User: How can a nanobody grip a largely helical surface where greasy side chains lie among charged ones? The target is a bacterial 6-carboxy-5,6,7,8-tetrahydropterin synthase.

Target sequence: MYRLGMRRKFSARHHLIGGDWGDENVEHSHNYQLELILEKKELDQHGFLVDIVEVEHHLDEVTAVFQGQYLNTLAAFEGINPSIERLANVIHDIFTKRLESFQLEALTVTIWEDDIAWTSYRATL

Starting nanobody: QVQLQESGGGLVQPGGSLRLSCAASGSSISGYALGWYRQPPGKQREWVATIFSDDLILYADSVKGRFAISRDNAKNTVYLQMNDLKPEDTAVYYCNAYYNKKYSWGQGTQVTVSS

The two are predicted to dock like this:
């Protein structure tokens, strides 16, 4: 199966609820890195998995919404912590809908909250 | 470069409704991601709603179920229908447009929710 990966960075703010998380209980910001991995069995008639420019457009639009956001105010995070695990799932749902016409075999969203820690959500489509 | 102008703001009682319009000129909004932001008195500008170029819609938690964003490409206009307005909705409302890594912003329209 062929794989195409693309990355974007964005900054967003949040705080954690429902426990004693120290500094995480107060609004703070992170520089996130978002990676999409698109998987398909076949290439198009030109030998490409997808149109990279089109995927870049989708990636840029979605990250533009999250850039500078206070994640706790997003409807998808109502009453829950905007952990990178949940953020990856929320973003995966958005891209599943936006990339539906690409007929992907699988989609993976990976989020880094720093240079060390990451989470990933992958689903077959 | 698209130019944006908001209209439809005003004074309204709690529980009332307003419809904001954002007229675009200089370029078609077809293919743009369009959004509404607001700046409450003494606070930073905050996101309200976005309609993506493919018409997928996202809302801020505070307005979900009360506000509806829509677009009319033929009229080159984006709308924000605001229902069940609360004093907390008092703000200057801005529309914006995003295309090809560039943002365009309107000048804003005042919405005041007061008894």
């Amino acid at each position: 199966m062929y794989r195409l990966g693309m990355r974007r960075k964005f900054s967003a703010r949040h705080h954690l609820i429902g426990g004693d998380w120290g500094d995480e209980n107060v609004e703070h910001s992170h520089n996130y890195q978002l990676e999409l991995i698109l998987e398909k069995k076949e290439l198009d008639q030109h030998g490409f998995l997808v149109d990279i420019v089109e995927v870049e457009h989708h990636l840029d639009e979605v990250t533009a919404v999250f850039q500078g956001q206070y994640l706790n105010t997003l409807a998808a995070f109502e009453g829950i912590n905007p952990s990178i695990e949940r953020l990856a799932n929320v973003i995966h749902d958005i891209f599943t809908k936006r990339l539906e016409s690409f007929q992907l075999e699988a989609l993976t969203v990976t989020i880094w909250e720093d240079d060390i820690a990451w989470t990933s959500y992958r689903a077959t489509l | 470069q698209v130019q944006l102008q908001e209209s439809g703001g005003g004074l309204v009682q709690p529980g009332g409704s307003l419809r904001l319009s954002c007229a675009a000129s200089g370029s078609s909004i077809s293919g743009y991601a369009l959004g509404w932001y607001r700046q409450p008195p003494g606070k930073q500008r905050e996101w309200v709603a976005t309609i993506f170029s493919d018409d997928l819609i996202l809302y801020a938690d505070s307005v979900k179920g009360r506000f509806a964003i829509s677009r009319d490409n033929a009229k080159n206009t984006v709308y924000l229908q605001m229902n069940d307005l609360k004093p907390e909705d008092t703000a200057v409302y801005y529309c914006n447009a995003y295309y090809n890594k560039k943002y365009s912003w309107g000048q804003g329209t005042q919405v005041t929710v007061s008894s």

Reply: It has to cover nonpolar residues, such as the target's V62, V65 and I94, while accommodating the neighboring acids D60 and E61 and the basic R98. Burying a charge without a partner is generally costly. Every structure and binding outcome here is computed, and none is measured. Numbering runs sequentially along each chain, with no antibody scheme, and all mutations are in the binder.

User: The first step is D54E+K101W. In CDR2, D54 forms a salt bridge with target R98, while K101 in CDR3 sits near the like charge of target R8. What happens?

Reply: Predicted binding is reduced, and the variant has no reliable placement on the target. A longer acid may misalign the salt bridge, or tryptophan may be too bulky, but the pair cannot separate these effects. The starting design remains the current lead.

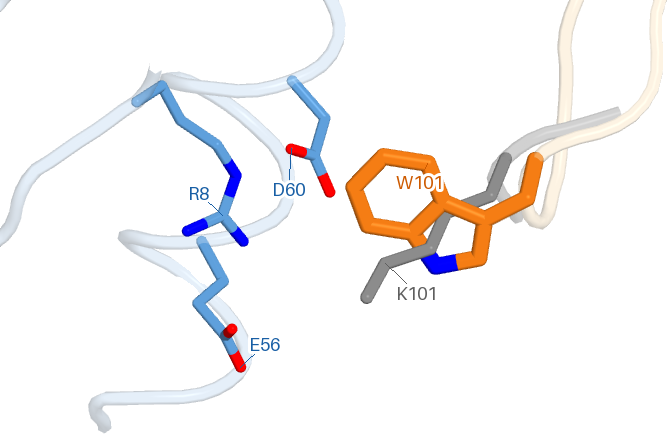
K101W laid onto the earlier pose near target R8, E56 and D60, with the old side chain gray, the new one orange and target residues blue. Here and below, any dashes link polar atoms that lie close in one sampled model; the text follows the consensus of the predictions, so the two can differ.

User: What about Y98H? This CDR3 tyrosine rests against target D60, E61 and A64.

Reply: The modelled interface deteriorates, leaving the pose uncertain. Histidine's smaller, more polar ring probably covers this stretch of helix less well. Y98 stays.

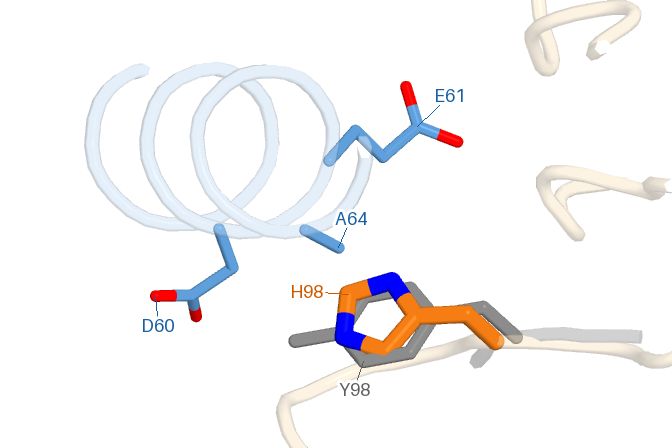
Y98H with target D60, E61 and A64.

User: Y103H makes the same swap further along CDR3, where the tyrosine touches target A64.

Reply: Here predicted binding is improved, and this variant becomes the current lead. H103 only grazes A64, so the contacts do not explain the gain.

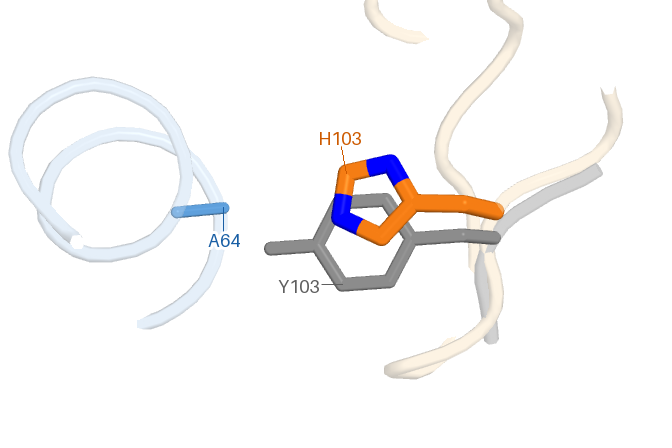
Y103H beside target A64.

User: S53 in CDR2 hydrogen-bonds to target H57 and E61, also reaching E61 through its backbone. How does S53E fare?

Reply: It is predicted to be very damaging and is dropped. No dependable pose emerges. The likely trouble is a longer, negative side chain placed next to the target's E61, where a small hydroxyl fits.

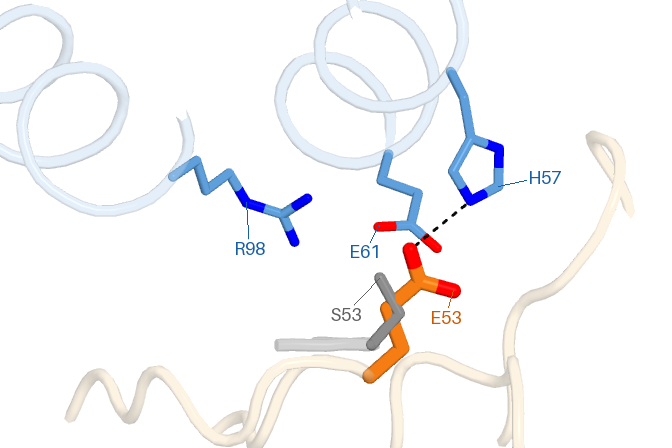
S53E among target H57, E61 and R98.

User: And Y99F, at a CDR3 position with no consistent contact with the target?

Reply: Predicted binding is essentially unchanged. Phenylalanine makes no lasting contact either, so the hydroxyl seems to matter little. The current lead keeps Y99.

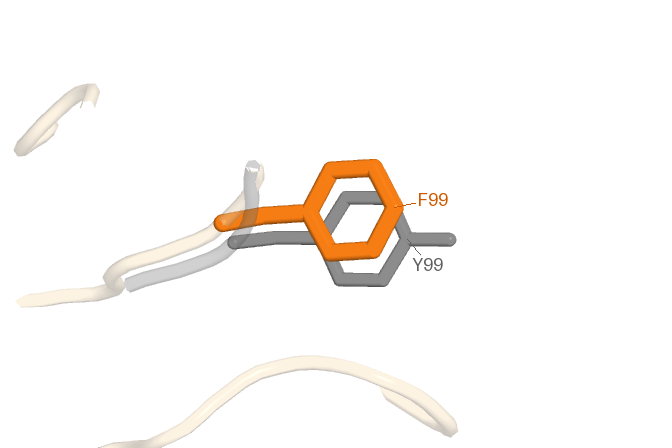
Y99F, with no target residue close enough to draw.

User: F52 in CDR2 lies against target E61, V62, V65 and R98. What does F52K do?

Reply: The modelled interface deteriorates sharply, with no convincing placement left. Lysine could in principle pair with E61, but it probably cannot replace a broad ring over the valines, and it brings positive charge toward R98. F52 stays.

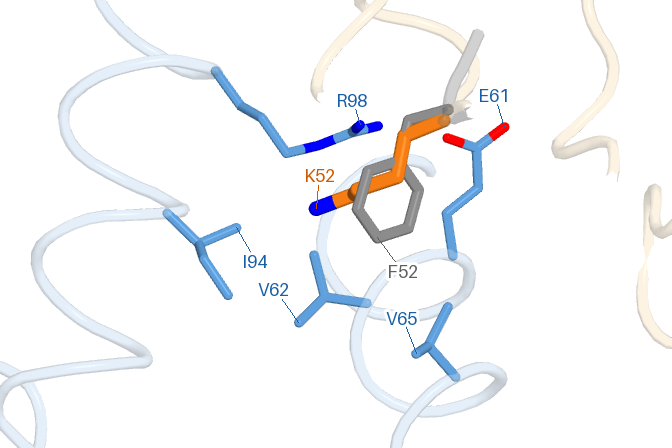
F52K laid onto the earlier pose, with target E61, V62, V65, I94 and R98.

User: F52L+D54T changes both that ring and the aspartate paired with target R98.

Reply: Predicted binding is greatly reduced, and the pair is discarded. The pose is unresolved. Leucine offers less surface and threonine cannot form a salt bridge, so either or both could be responsible.

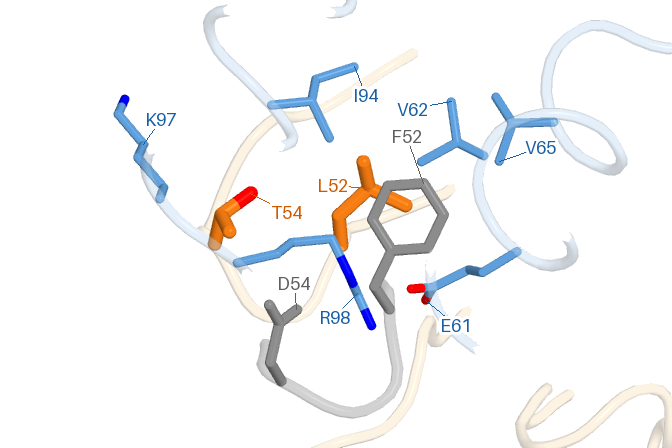
F52L+D54T with target E61, V62, V65, I94, K97 and R98.

User: L58 in CDR2 touches target I94. What follows from L58K?

Reply: This mutation is predicted to be severely damaging, and the model cannot settle on a complex. I94 is a hydrocarbon side chain, so a charge beside it would presumably lose water without gaining a partner. L58 is retained.

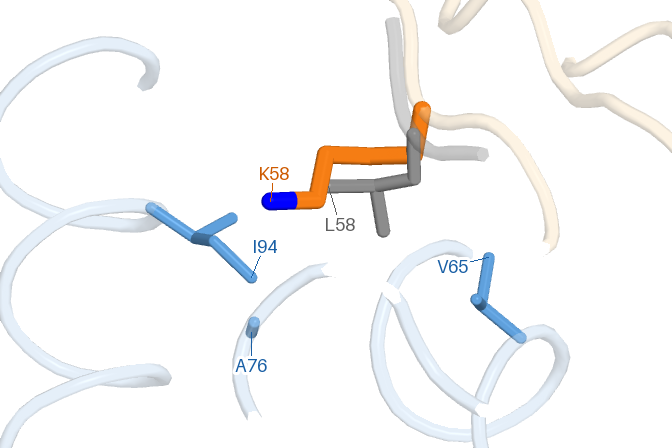
L58K near target V65, A76 and I94.

User: How about S30R in CDR1? The serine makes no regular contact with the target.

Reply: It is predicted to be tolerated, with no clear gain, and is not carried forward. Arginine finds no stable partner on the target and may simply remain in solvent.

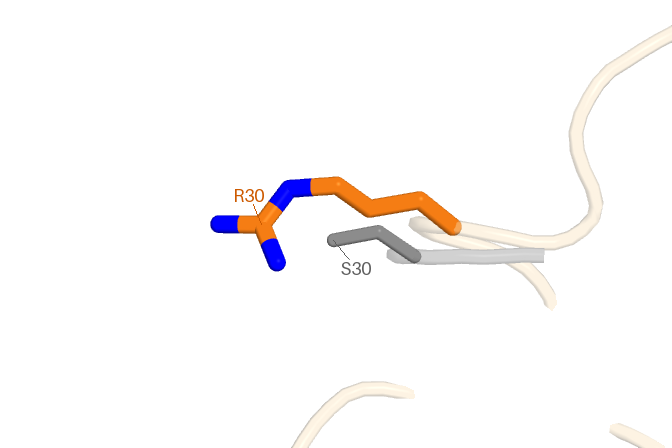
S30R, with no target residue within drawing range.

User: Next is S53Y+L56F. S53 hydrogen-bonds to target H57 and E61, and L56, also in CDR2, leans on target I94 and R98.

Reply: The modelled interface deteriorates badly, and neither mutation is kept. Without a trustworthy pose, the cause is open: the added rings may crowd a closely fitted loop, and the serine's hydroxyl is lost too.

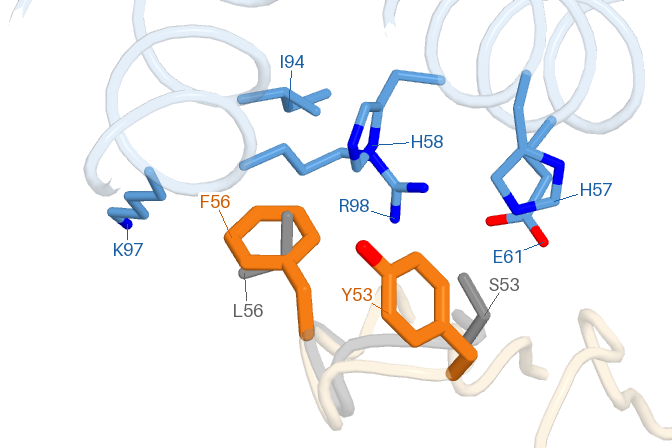
S53Y+L56F laid onto the earlier pose, with target H57, H58, E61, I94, K97 and R98.

User: What does D54E do alone, given the aspartate's salt bridge to target R98?

Reply: Predicted binding is strongly reduced, and the placement becomes uncertain. The charge is the same, which suggests that reach matters: an extra methylene may push the carboxylate out of position. D54 stays. This mutation could also account for the earlier D54E+K101W result, so K101W cannot be judged.

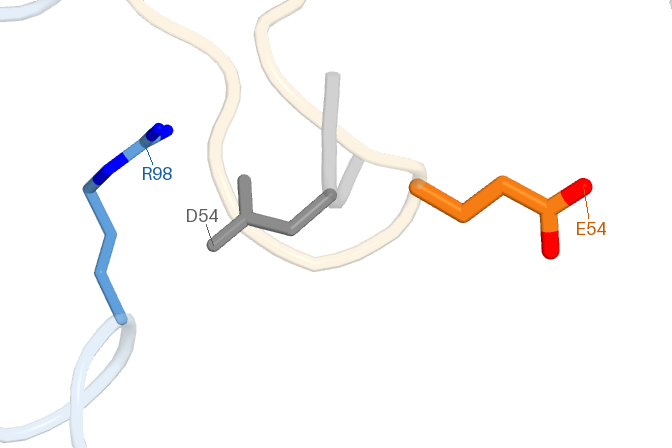
D54E laid onto the earlier pose beside target R98.

User: Consider Y32N+F52N. Y32 in CDR1 just brushes target E61, while F52 covers E61, V62, V65 and R98.

Reply: Together they are predicted to be highly damaging and are dropped. No clear binding mode survives. A small amide in place of F52 plausibly leaves the valines poorly covered, though losing Y32 may contribute.

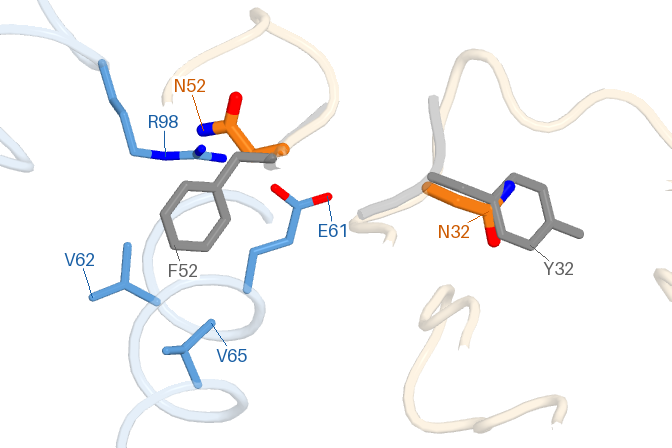
Y32N+F52N laid onto the earlier pose, with target E61, V62, V65 and R98.

User: L58I changes the branching of the side chain that touches target I94. What is the result?

Reply: Predicted binding is about the same, so the current lead keeps leucine. I58 touches both I94 and V65. Elsewhere, binder Y37 meets target Q69, binder Q44 hydrogen-bonds to target E27, and H103 settles against target A64, but binder D61 loses its backbone hydrogen bond to target T73. Taken with L58K, this suggests that nonpolar character matters more here than exact shape.

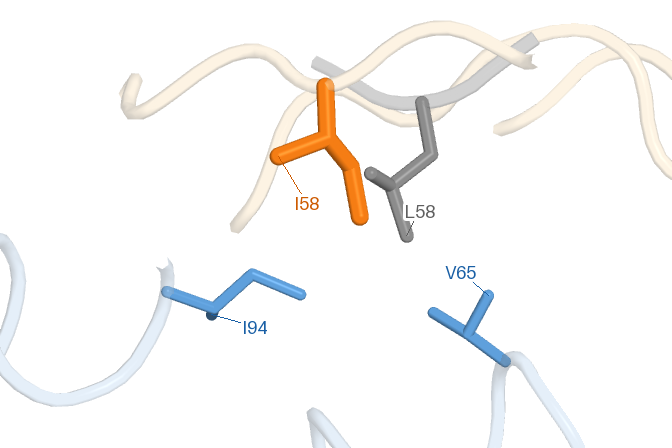
L58I with target V65 and I94.

User: Then comes S53H+Y98F, altering the serine bonded to target H57 and E61 and the tyrosine against target D60, E61 and A64.

Reply: Predicted binding is much reduced, with no credible pose, and the pair is set aside. Since the other variants with a larger residue at 53 also fare badly, histidine is a suspect, but this step alone cannot clear Y98F.

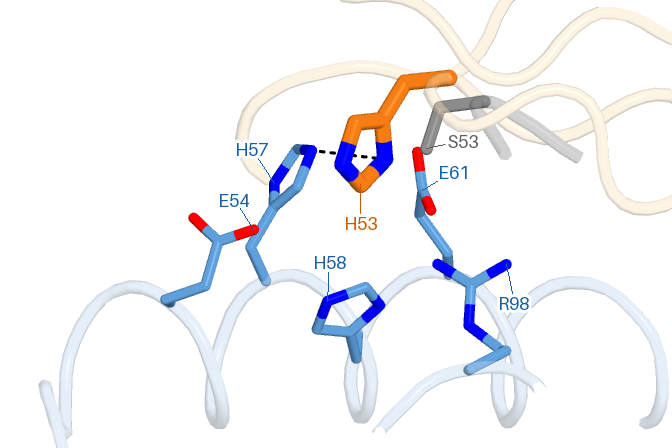
S53H near target E54, H57, H58, E61 and R98.

User: What about G31R+Y98F? G31 in CDR1 lightly touches target H57 and E61, and Y98 still lies against target D60, E61 and A64.

Reply: The modelled interface improves markedly, and both mutations enter the current lead. F98 keeps the tyrosine's contacts, R31 only skims H57 and E61, and binder K101 gains a salt bridge with target D60.

Arginine may complement this acidic surface, while phenylalanine preserves the ring with no hydroxyl to bury. Neither is tested alone, so the credit cannot be divided. The result does point toward S53H as the problem in the previous step.

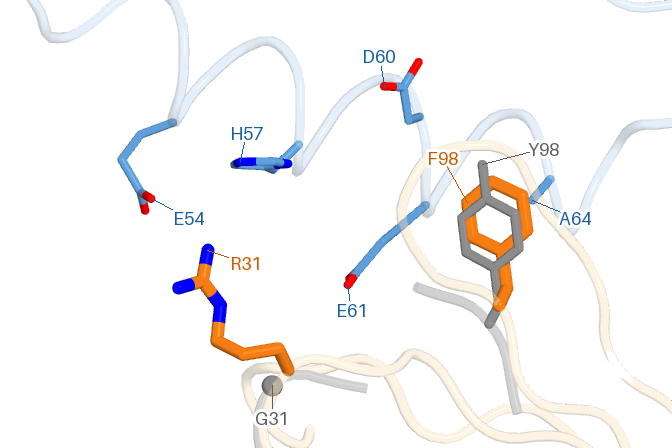
G31R+Y98F with target E54, H57, D60, E61 and A64.

User: With that lead, how does F52V fare, replacing the ring against target E61, V62, V65 and R98?

Reply: It is predicted to be very damaging, and the complex is no longer well defined. Valine is nonpolar but short, so hydrophobicity alone appears insufficient without the ring's size and shape. F52 remains.

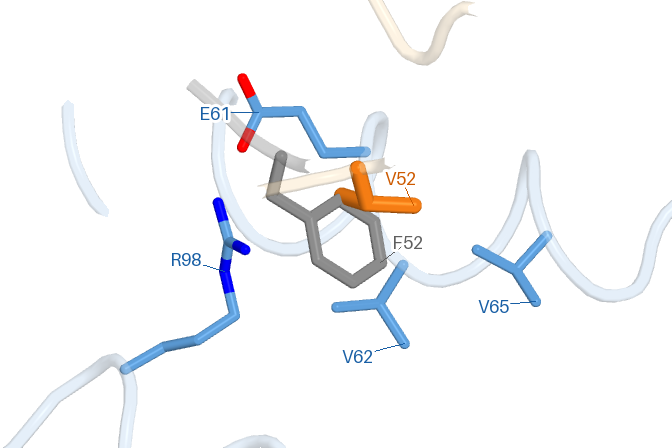
F52V with target E61, V62, V65 and R98.

User: F52V+L58I combines that replacement with a change at the leucine touching target I94.

Reply: Predicted binding is again heavily reduced, with no secure placement, and the current lead stands. L58I is tolerated alone in the earlier lead, so the missing ring is the probable cause, and isoleucine does not compensate.

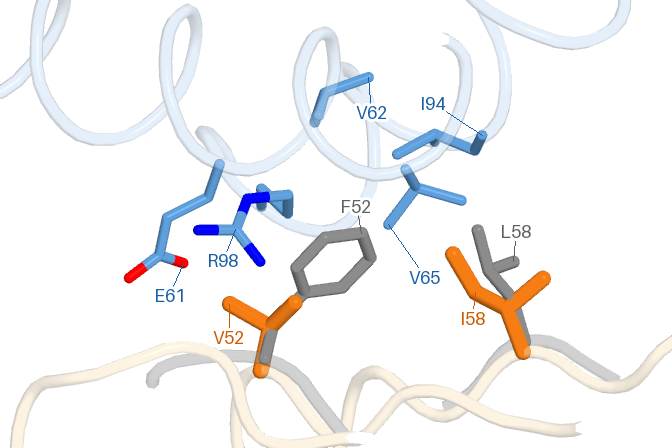
F52V+L58I laid onto the earlier pose, with target E61, V62, V65, I94 and R98.

User: A33 in CDR1 touches target E61. What happens with A33M?

Reply: The mutation is predicted to be advantageous and joins the current lead. M33 keeps the E61 contact and extends to V65, while binder K64 regains contact with target A75. The flexible, nonpolar chain probably fills space that alanine leaves open.

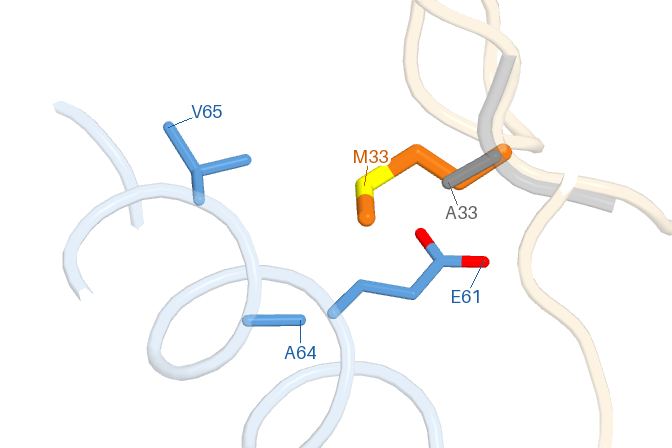
A33M with target E61, A64 and V65.

User: And M33F+Y59S? M33 lies against target E61 and V65, and Y59 in CDR2 makes a backbone-to-backbone hydrogen bond with target A75.

Reply: The modelled interface deteriorates steeply, and neither mutation is adopted. The pose is in doubt. A rigid ring may not fit where methionine does. Serine can still make a backbone bond, but losing the tyrosine could unsettle that segment, so the cause is ambiguous.

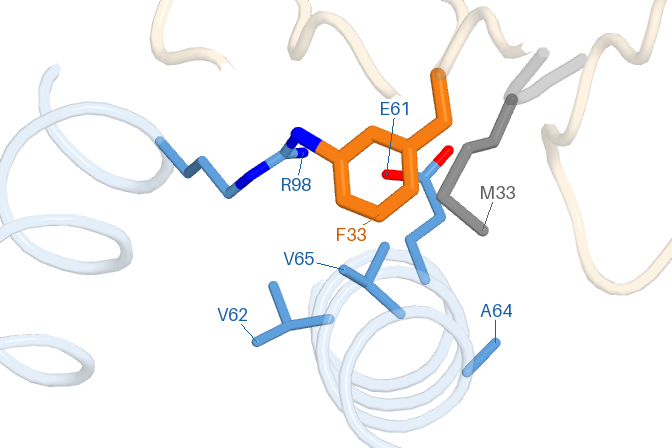
M33F near target E61, V62, A64, V65 and R98.

User: Which design is best overall?

Reply: It is the one carrying G31R+A33M+Y98F+Y103H. Its predicted binding is greatly improved over the start, and its interface is modelled with confidence.

Final sequence: QVQLQESGGGLVQPGGSLRLSCAASGSSISRYMLGWYRQPPGKQREWVATIFSDDLILYADSVKGRFAISRDNAKNTVYLQMNDLKPEDTAVYYCNAFYNKKHSWGQGTQVTVSS

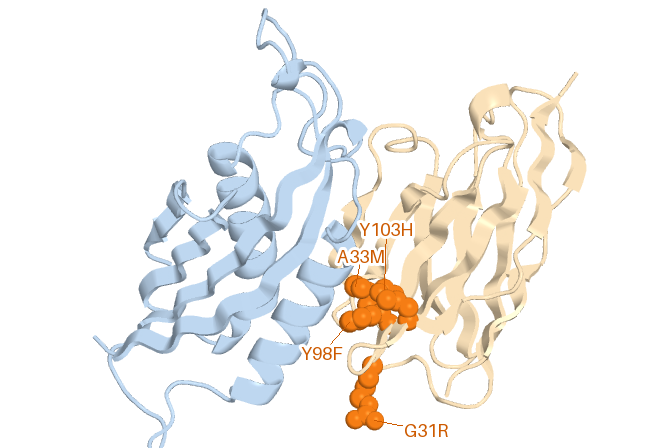
The whole final complex, with the target pale blue, the binder pale orange and side chains that differ from the start as orange spheres.

User: So what does this target want from a binder?

Reply: The predictions favor a nonpolar center with closely fitted polar partners around it. Binder F52 supplies a broad ring across target E61, V62, V65, I94 and R98. Beside it, they favor a small hydrogen-bonding serine at 53 for E61, a short acid at 54 for R98, and leucine or isoleucine at 58 for I94. Flexible methionine at 33 extends the coverage of V65.

On the acidic side, they favor a six-membered aromatic ring at 98 against target D60, E61 and A64. F98 and R31 are supported as a pair, accompanied by the salt bridge from binder K101 to target D60. Histidine is preferred to tyrosine at 103, for unclear reasons.

Other binder contacts persist without being tested individually. W47 covers target V65, Q69 and L74, T50 touches V65, and L56 meets I94, K97 and R98. The backbones of binder Y59 and D61 bond to target A75 and T73, respectively.

The predictions argue against shrinking or charging F52, enlarging S53, lengthening D54, and placing lysine at 58 or histidine at 98. The substitutions tried at 30 and 99, away from the target, make little predicted difference.